# Mutations in an antibody Fv modelled against a Brevundimonas helix-turn-helix protein

The target was a helix-turn-helix domain-containing protein from Brevundimonas.

Target sequence: MRKARDSTPLDREVGARLASRRLGLGRTRAEVAERVGISVQQLHKYETGVNRIPASRLFDLAGALAIRPGDLFPPDDAPPTASGDAAEGLAQLVARIPDPRARAALVILAEALAR

Starting Fv, numbered sequentially along each chain: VH: QVQLPESGPRLVKPSETLSLTCSVSGESYSETEFIDTWIRQHPGKGLEWIGNIFQNGVTDYSPSLKTRLTISIDTSKNQFYLRLNSATAADTAVYYCARFVLQENDEGDENVYSYVWGQGTTVTVSS VL: DIVMTQSPLSLPVTPGEPASISCRSSQSLYLFKDVNILDWYLQKPGQSPQLLIYLGSKRASGVPDRFSGSGSGTYFTLKISRVEAEDVGVYYCMQRLDELLTFGQGTKVEIK

Here is the predicted structure of the unmutated complex.
Amino acid sequence: MRKARDSTPLDREVGARLASRRLGLGRTRAEVAERVGISVQQLHKYETGVNRIPASRLFDLAGALAIRPGDLFPPDDAPPTASGDAAEGLAQLVARIPDPRARAALVILAEALAR
Amino acid sequence: QVQLPESGPRLVKPSETLSLTCSVSGESYSETEFIDTWIRQHPGKGLEWIGNIFQNGVTDYSPSLKTRLTISIDTSKNQFYLRLNSATAADTAVYYCARFVLQENDEGDENVYSYVWGQGTTVTVSS
Amino acid sequence: DIVMTQSPLSLPVTPGEPASISCRSSQSLYLFKDVNILDWYLQKPGQSPQLLIYLGSKRASGVPDRFSGSGSGTYFTLKISRVEAEDVGVYYCMQRLDELLTFGQGTKVEIK
Repeated sequence: MRKARDSTPLDREVGARLASRRLGLGRTRAEVAERVGISVQQLHKYETGVNRIPASRLFDLAGALAIRPGDLFPPDDAPPTASGDAAEGLAQLVARIPDPRARAALVILAEALAR
Repeated sequence: QVQLPESGPRLVKPSETLSLTCSVSGESYSETEFIDTWIRQHPGKGLEWIGNIFQNGVTDYSPSLKTRLTISIDTSKNQFYLRLNSATAADTAVYYCARFVLQENDEGDENVYSYVWGQGTTVTVSS
Repeated sequence: DIVMTQSPLSLPVTPGEPASISCRSSQSLYLFKDVNILDWYLQKPGQSPQLLIYLGSKRASGVPDRFSGSGSGTYFTLKISRVEAEDVGVYYCMQRLDELLTFGQGTKVEIK
């Protein structure tokens, strides 16, 4: 069995945004991990993209950080579509994710949070 | 003690690029997390935030400057940089760099929460 | 953008007396419990700014206990229980809750 699947670019970007948001609020990993009910090591693995974040955990983390879960996704910097919408750019990125269950979860979460 | 001298040309001609370097020294914290920040102060005015860069490369830019602004970091040199293209007289200001440091304490002592500013450097944009 | 509005903009003081500066934000800066994502800075004449209060109410290292921060949500106060001559300068509140950090206009404190 291969080790846990290597981080995708999206996992690393979401993790980087998670870390930067937490740090920008002046909160330690220990403080945020305790609030969400996970270990500091687990939060660090999310922040580095080593572990994928389950959808329910992403929701809890966003709440602890006073943002919408969609704010943890990178801005749409893919080639613009005719409408030039960030939600459309995110949909294109998600379509490139090879795991169909992960893709479906991210699409549902991102579309709900774009509201 | 932690020091953050700003360096770069003090006189910039209109339309040219304003470039500054902040060099950070004197830190000895292990497992340090930090945010590097540029702020400016126009003559006789208050503080204006320019932008942030995180040690992981994430950037946030002031919307009014975003189209002309690049902030970058070289963690191996412990330096971060400001580049503001197409300078105008309105960019004349004192420019400060600053570093916010957060370090978790694993022995029950208080966490380190530190925000240290450089001394500032005056940049004049004039013909 | 979150707008920060300070009052007063100019505050003449007599040494030994209390002083109070208010800061109002256009959006709540509340995070949880007693944590609000607002800092206070002092810029003494000819110096760079220095942190006084962070997270709404916590005193930074080396800051005398005559300085205190209070408030929650959209209204915050910095108090100096007994003003000293070294406390002159311009005081700024600053929010860090969104990606667009913003400062108040500043309150100039000077001896009258």

All structures and changes in binding described here were computed, not measured.

## Trial 1

VH F54V/VL R96L reduced predicted binding relative to the starting design, the first incumbent. VH Phe54, in CDR-H2, had rested against target Ser20, Leu23 and Gly24, whereas the smaller valine reached only Ser20. In CDR-L3, leucine could not reproduce the hydrogen bond from VL Arg96 to the target's Gly24 backbone. VH Glu104 also lost hold of target Arg29. Either mutation could have been responsible.

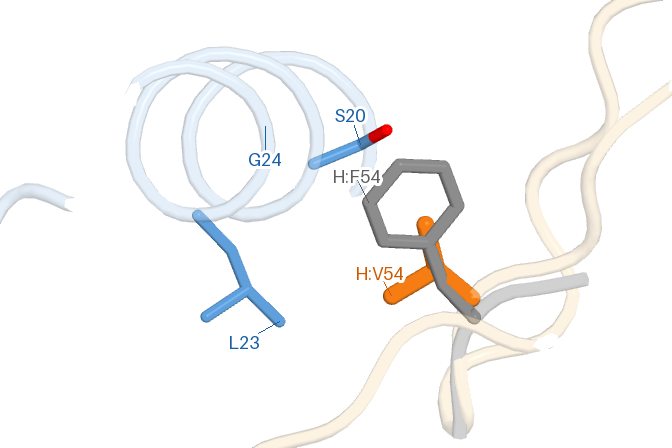
VH F54V beside target Ser20, Leu23 and Gly24, with the old side chain gray, the new one orange and target residues blue. Each close-up shows one of several predicted models, with close polar atoms joined by dashes; the discussion ignores those that don't recur across predictions.

## Trial 2

VH F34W/V58S was expected to give a weaker binder. Position 34 only grazed target Leu23 with either ring. VH Val58 had covered Ala16 and Ser20 on the target helix, but serine scarcely reached Ser20, suggesting a loss of nonpolar packing. Hydrogen bonds from VH Asn56 and Glu104 to the backbone of target Ala16 and Arg29, respectively, also disappeared.

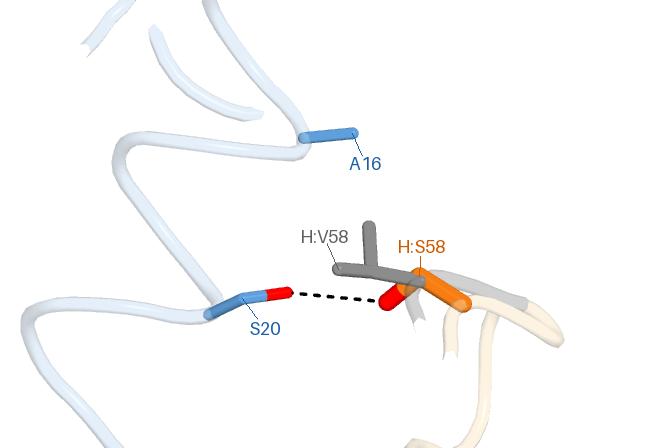
VH V58S with target Ala16 and Ser20.

## Trial 3

With VH L102Y/Y113H and VL R96T, the modelled interaction became much weaker. In the incumbent's CDR-H3, VH Leu102 lay across target Leu23 and the Gly26–Thr28 loop, and VH Tyr113 touched Gly26. Crowding by the new tyrosine or removal of VL Arg96's hydrogen bond might have mattered, but the complex could not be modelled reliably.

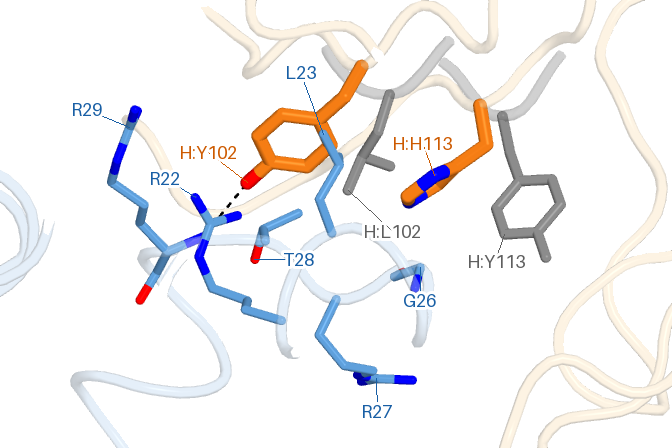
VH L102Y/Y113H with target Arg22, Leu23 and Gly26 through Arg29.

## Trial 4

VL V35W/R96L/L97D was computed to be highly unfavorable. VL Val35 had contacted target Arg27, while VL Arg96 and the backbone of VL Leu97 had hydrogen-bonded to target Gly24 and Arg21, respectively. No dependable binding geometry emerged, so the effects of added bulk and a more negative CDR-L3 could not be separated.

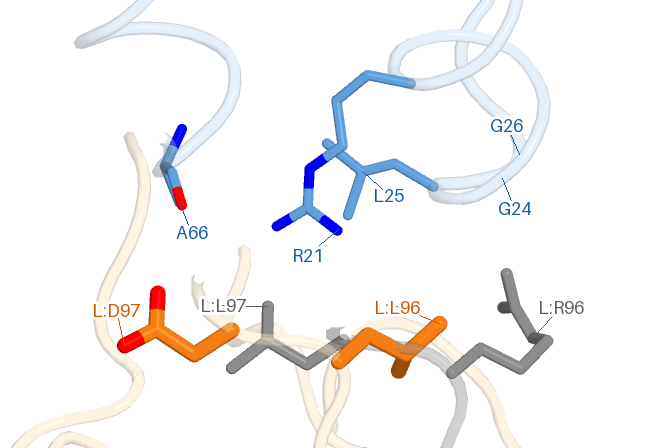
VL R96L/L97D with target Arg21, Gly24, Leu25, Gly26 and Ala66.

## Trial 5

Predicted binding fell sharply with VH F54L/VL F32G. Both mutations removed an interface ring: VH Phe54 from the target helix, and VL Phe32 from target Arg27 and Arg35. Aromatic rings pack well against arginine, which glycine cannot imitate. This offered a plausible explanation, although the variant's placement was too uncertain to confirm it.

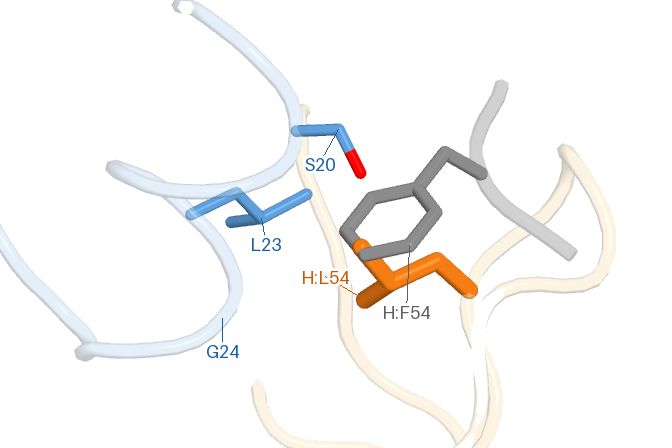
VH F54L with target Ser20, Leu23 and Gly24.

## Trial 6

The variant carrying VH L102D and VL R96H/L97R was expected to be a far weaker binder. It put a carboxylate where VH Leu102 had met target Leu23, shortened the hydrogen-bonding side chain at VL 96, and added positive charge near target Arg21. Each could have been costly, but no trustworthy model of the new contacts was obtained.

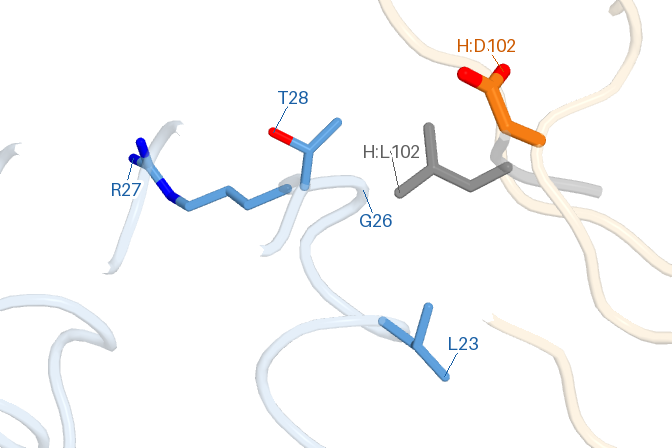
VH L102D with target Leu23, Gly26, Arg27 and Thr28.

## Trial 7

VH N111P/VL L97F improved predicted binding, and the variant became the incumbent. VL Phe97 kept the main-chain hydrogen bond to target Arg21, and its larger side chain also reached target Ala66. VH Pro111 contacted target Thr28 as asparagine had, and may have stiffened CDR-H3. Neither mutation was tested alone. VH Glu104 lost its contacts with target Arg29, as in trials 1 and 2, suggesting that these were dispensable.

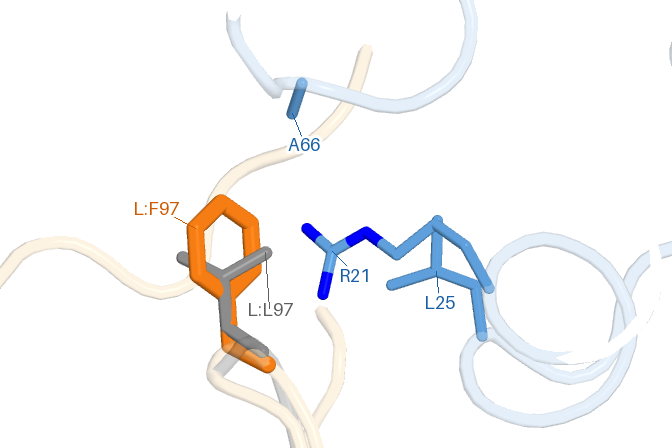
VL L97F with target Arg21, Leu25 and Ala66.

## Trial 8

VH F34E/VL R96L greatly weakened the modelled interaction. VH Phe34 had only brushed target Leu23, so glutamate may have acted by disturbing CDR-H1. VL Leu96 again lacked a side-chain donor for the target's Gly24 backbone. No reliable complex was found, although R96L had allowed one in trial 1, so that mutation might not explain the whole decline.

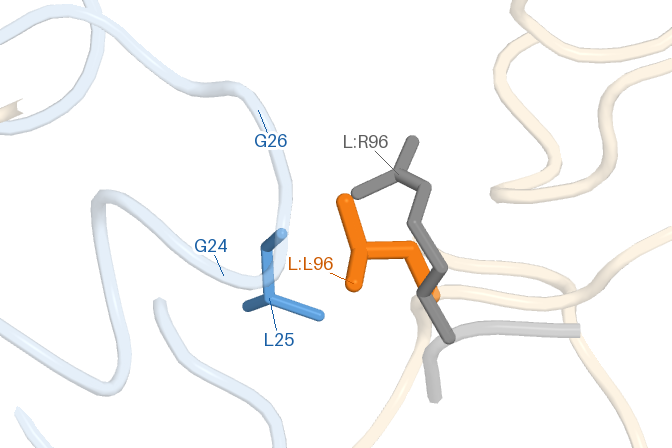
VL R96L with target Gly24, Leu25 and Gly26, the variant superposed on the earlier design's pose.

## Trial 9

VH E110G/Y115A with VL K33G was computed to be favorable and was carried forward in the new incumbent. None of the replaced residues had consistently touched the target, and VL Gly33 only skimmed target Arg27. However, the neighboring VL Phe32 gained a main-chain hydrogen bond to Arg27. VH Phe54 and Asn56 gained packing against target Gly24 and Ala16, respectively, while VH Phe100 left Gly26. Glycine may have let CDR-L1 settle closer, or removing lysine may have eased repulsion from the target's arginines, but individual contributions remained unresolved.

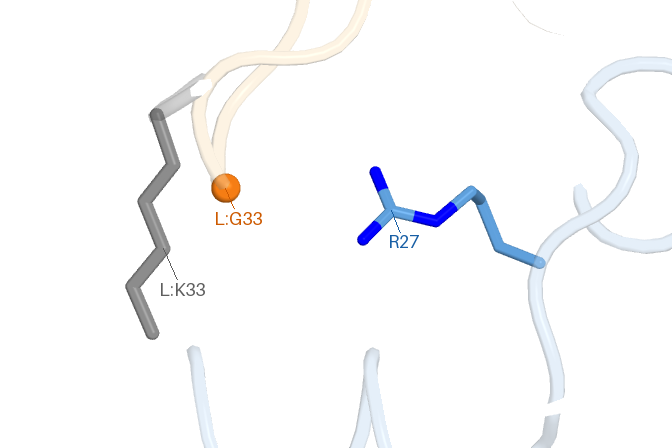
VL K33G with target Arg27, the old binder superposed on the new pose.

## Trial 10

Predicted binding was essentially unchanged by VH Q55Y/L102Q, and the incumbent was retained. VH Tyr55 met target Leu23, where glutamine had made no lasting contact. VH Gln102 kept Leu23 but gave up leucine's packing along target Gly26–Thr28, and VH Tyr113 left Gly26. The gain and losses may have offset one another.

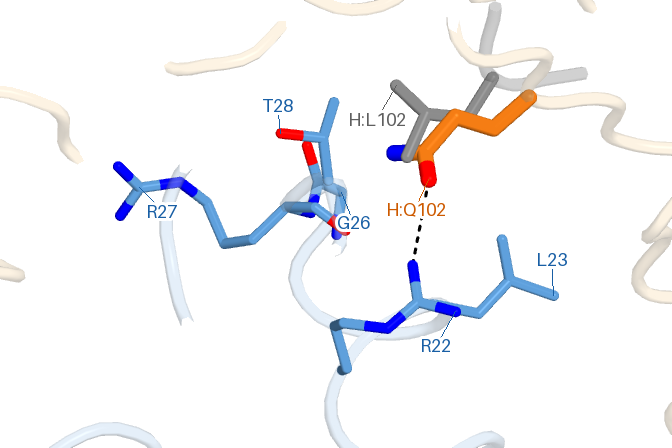
VH L102Q with target Arg22, Leu23, Gly26, Arg27 and Thr28.

## Trial 11

VH I35F/F54L/L102N was expected to bind much more weakly. VH Phe35 contacted target Leu23, as isoleucine had, but VH Leu54 no longer reached target Gly24, and VH Asn102 missed Arg27 and Thr28. VH Asn56 also lost its packing on target Ala16. Thinner coverage of the helix end and loop probably contributed.

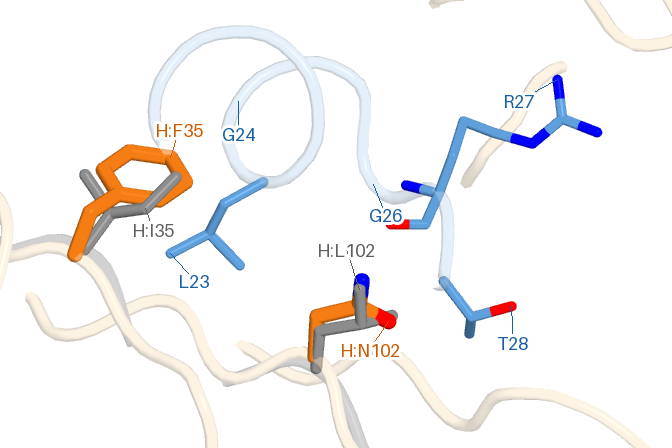
VH L102N/I35F with target Leu23, Gly24 and Gly26 through Thr28, the old binder superposed on the new pose.

## Trial 12

VH L102Q/VL I37A was computed to be about neutral and was not adopted. VH Gln102 touched target Leu23 and Gly26 and hydrogen-bonded to the Arg27 backbone, while VH Glu104 gained a salt bridge and main-chain hydrogen bond with target Arg29. Conversely, VL Ala37 largely gave up isoleucine's contact with target Leu25, and VH Asn56, Pro111 and Tyr113 lost packing. The polar gains appeared to balance these losses.

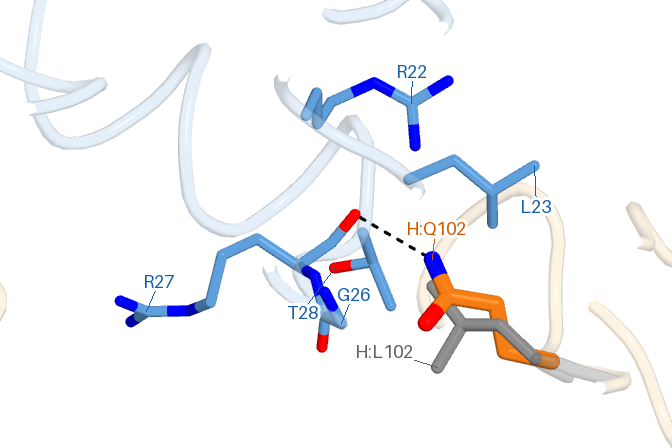
VH L102Q with target Arg22, Leu23, Gly26, Arg27 and Thr28.

## Trial 13

The modelled interaction weakened with VH L102Q/VL Y30L. VH Gln102 again bonded to the target's Arg27 backbone but packed only against Leu23. Neither residue at VL 30 steadily touched the target, yet VL Phe32 lost its packing and hydrogen bond with Arg27 and picked up target Gly63. VH Phe54 also left target Gly24. Since L102Q had appeared in two neutral variants, VL Tyr30 may have been supporting the shape of CDR-L1.

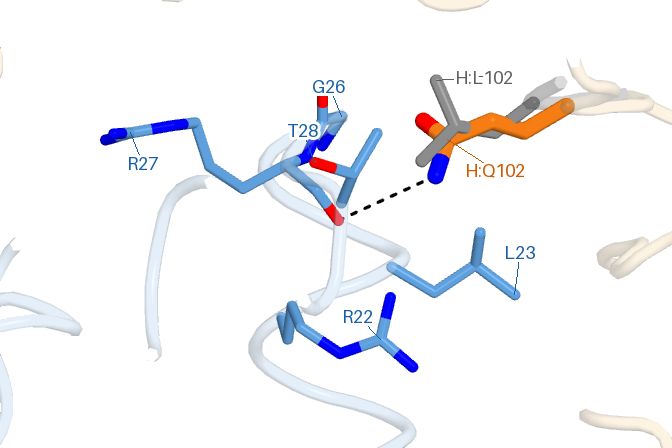
VH L102Q with target Arg22, Leu23, Gly26, Arg27 and Thr28.

## Trial 14

VH E33L/VL I37F markedly reduced predicted binding. VH Glu33 had formed salt bridges with target Arg22 and Arg29, despite lying near target Glu47; leucine could form neither and touched Ala19 instead. VL Phe37 spread from target Leu25 onto Arg21 and Gly24. The Fv shifted, with VH Phe54 leaving target Leu23 and Gly24 for Ala16. Lost charge pairing, added bulk or both could have displaced it.

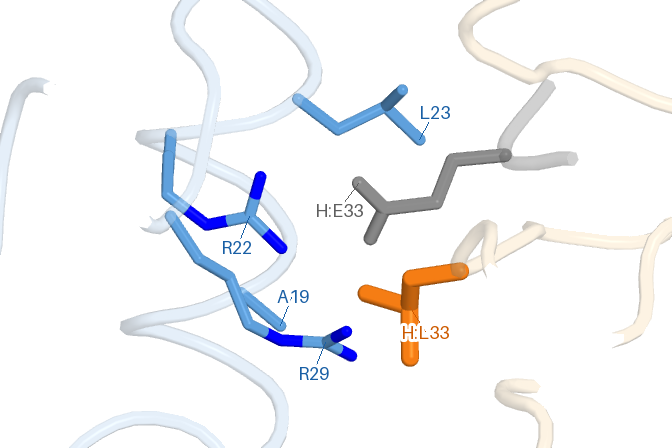
VH E33L with target Ala19, Arg22, Leu23 and Arg29.

## Final design and target preferences

The best design came from trial 9 and combined VH E110G/N111P/Y115A with VL K33G/L97F. It was expected to be a far stronger binder than the starting Fv, and its interface was modelled with confidence.

Final sequence: VH: QVQLPESGPRLVKPSETLSLTCSVSGESYSETEFIDTWIRQHPGKGLEWIGNIFQNGVTDYSPSLKTRLTISIDTSKNQFYLRLNSATAADTAVYYCARFVLQENDEGDGPVYSAVWGQGTTVTVSS VL: DIVMTQSPLSLPVTPGEPASISCRSSQSLYLFGDVNILDWYLQKPGQSPQLLIYLGSKRASGVPDRFSGSGSGTYFTLKISRVEAEDVGVYYCMQRFDELLTFGQGTKVEIK

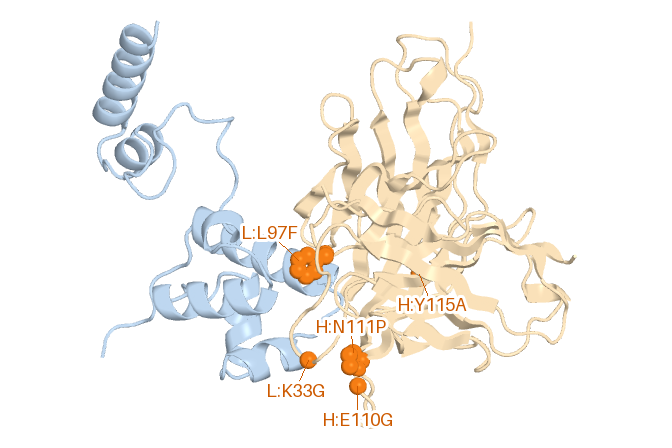
The final complex, with the target pale blue, the binder pale orange and side chains that differ from the start as orange spheres.

The predictions favored nonpolar coverage of the target's Ala16–Leu25 helical stretch and adjoining loop: an aromatic ring at VH 54, and aliphatic side chains at VH 35, VH 58, VH 102 and VL 37. Glutamine appeared tolerable at VH 102, without a net gain. The target's arginines were matched by a carboxylate at VH 33, facing Arg22 and Arg29, and a ring at VL 32, facing Arg27 and Arg35. VL Arg96 supplied a long hydrogen-bond donor to the backbone of target Gly24 and Leu25, and every variant replacing it had weaker predicted binding.

At the margins, the favored combinations included phenylalanine at VL 97 against target Ala66, proline at VH 111 against Thr28 and Glu31, and glycine at VL 33. The predictions argued against shrinking the interface rings, removing the charges at VH 33 or VL 96, or introducing charge at VH 102 or VL 97. Because mutations were always tested in combination, these preferences remained inferences for any single position.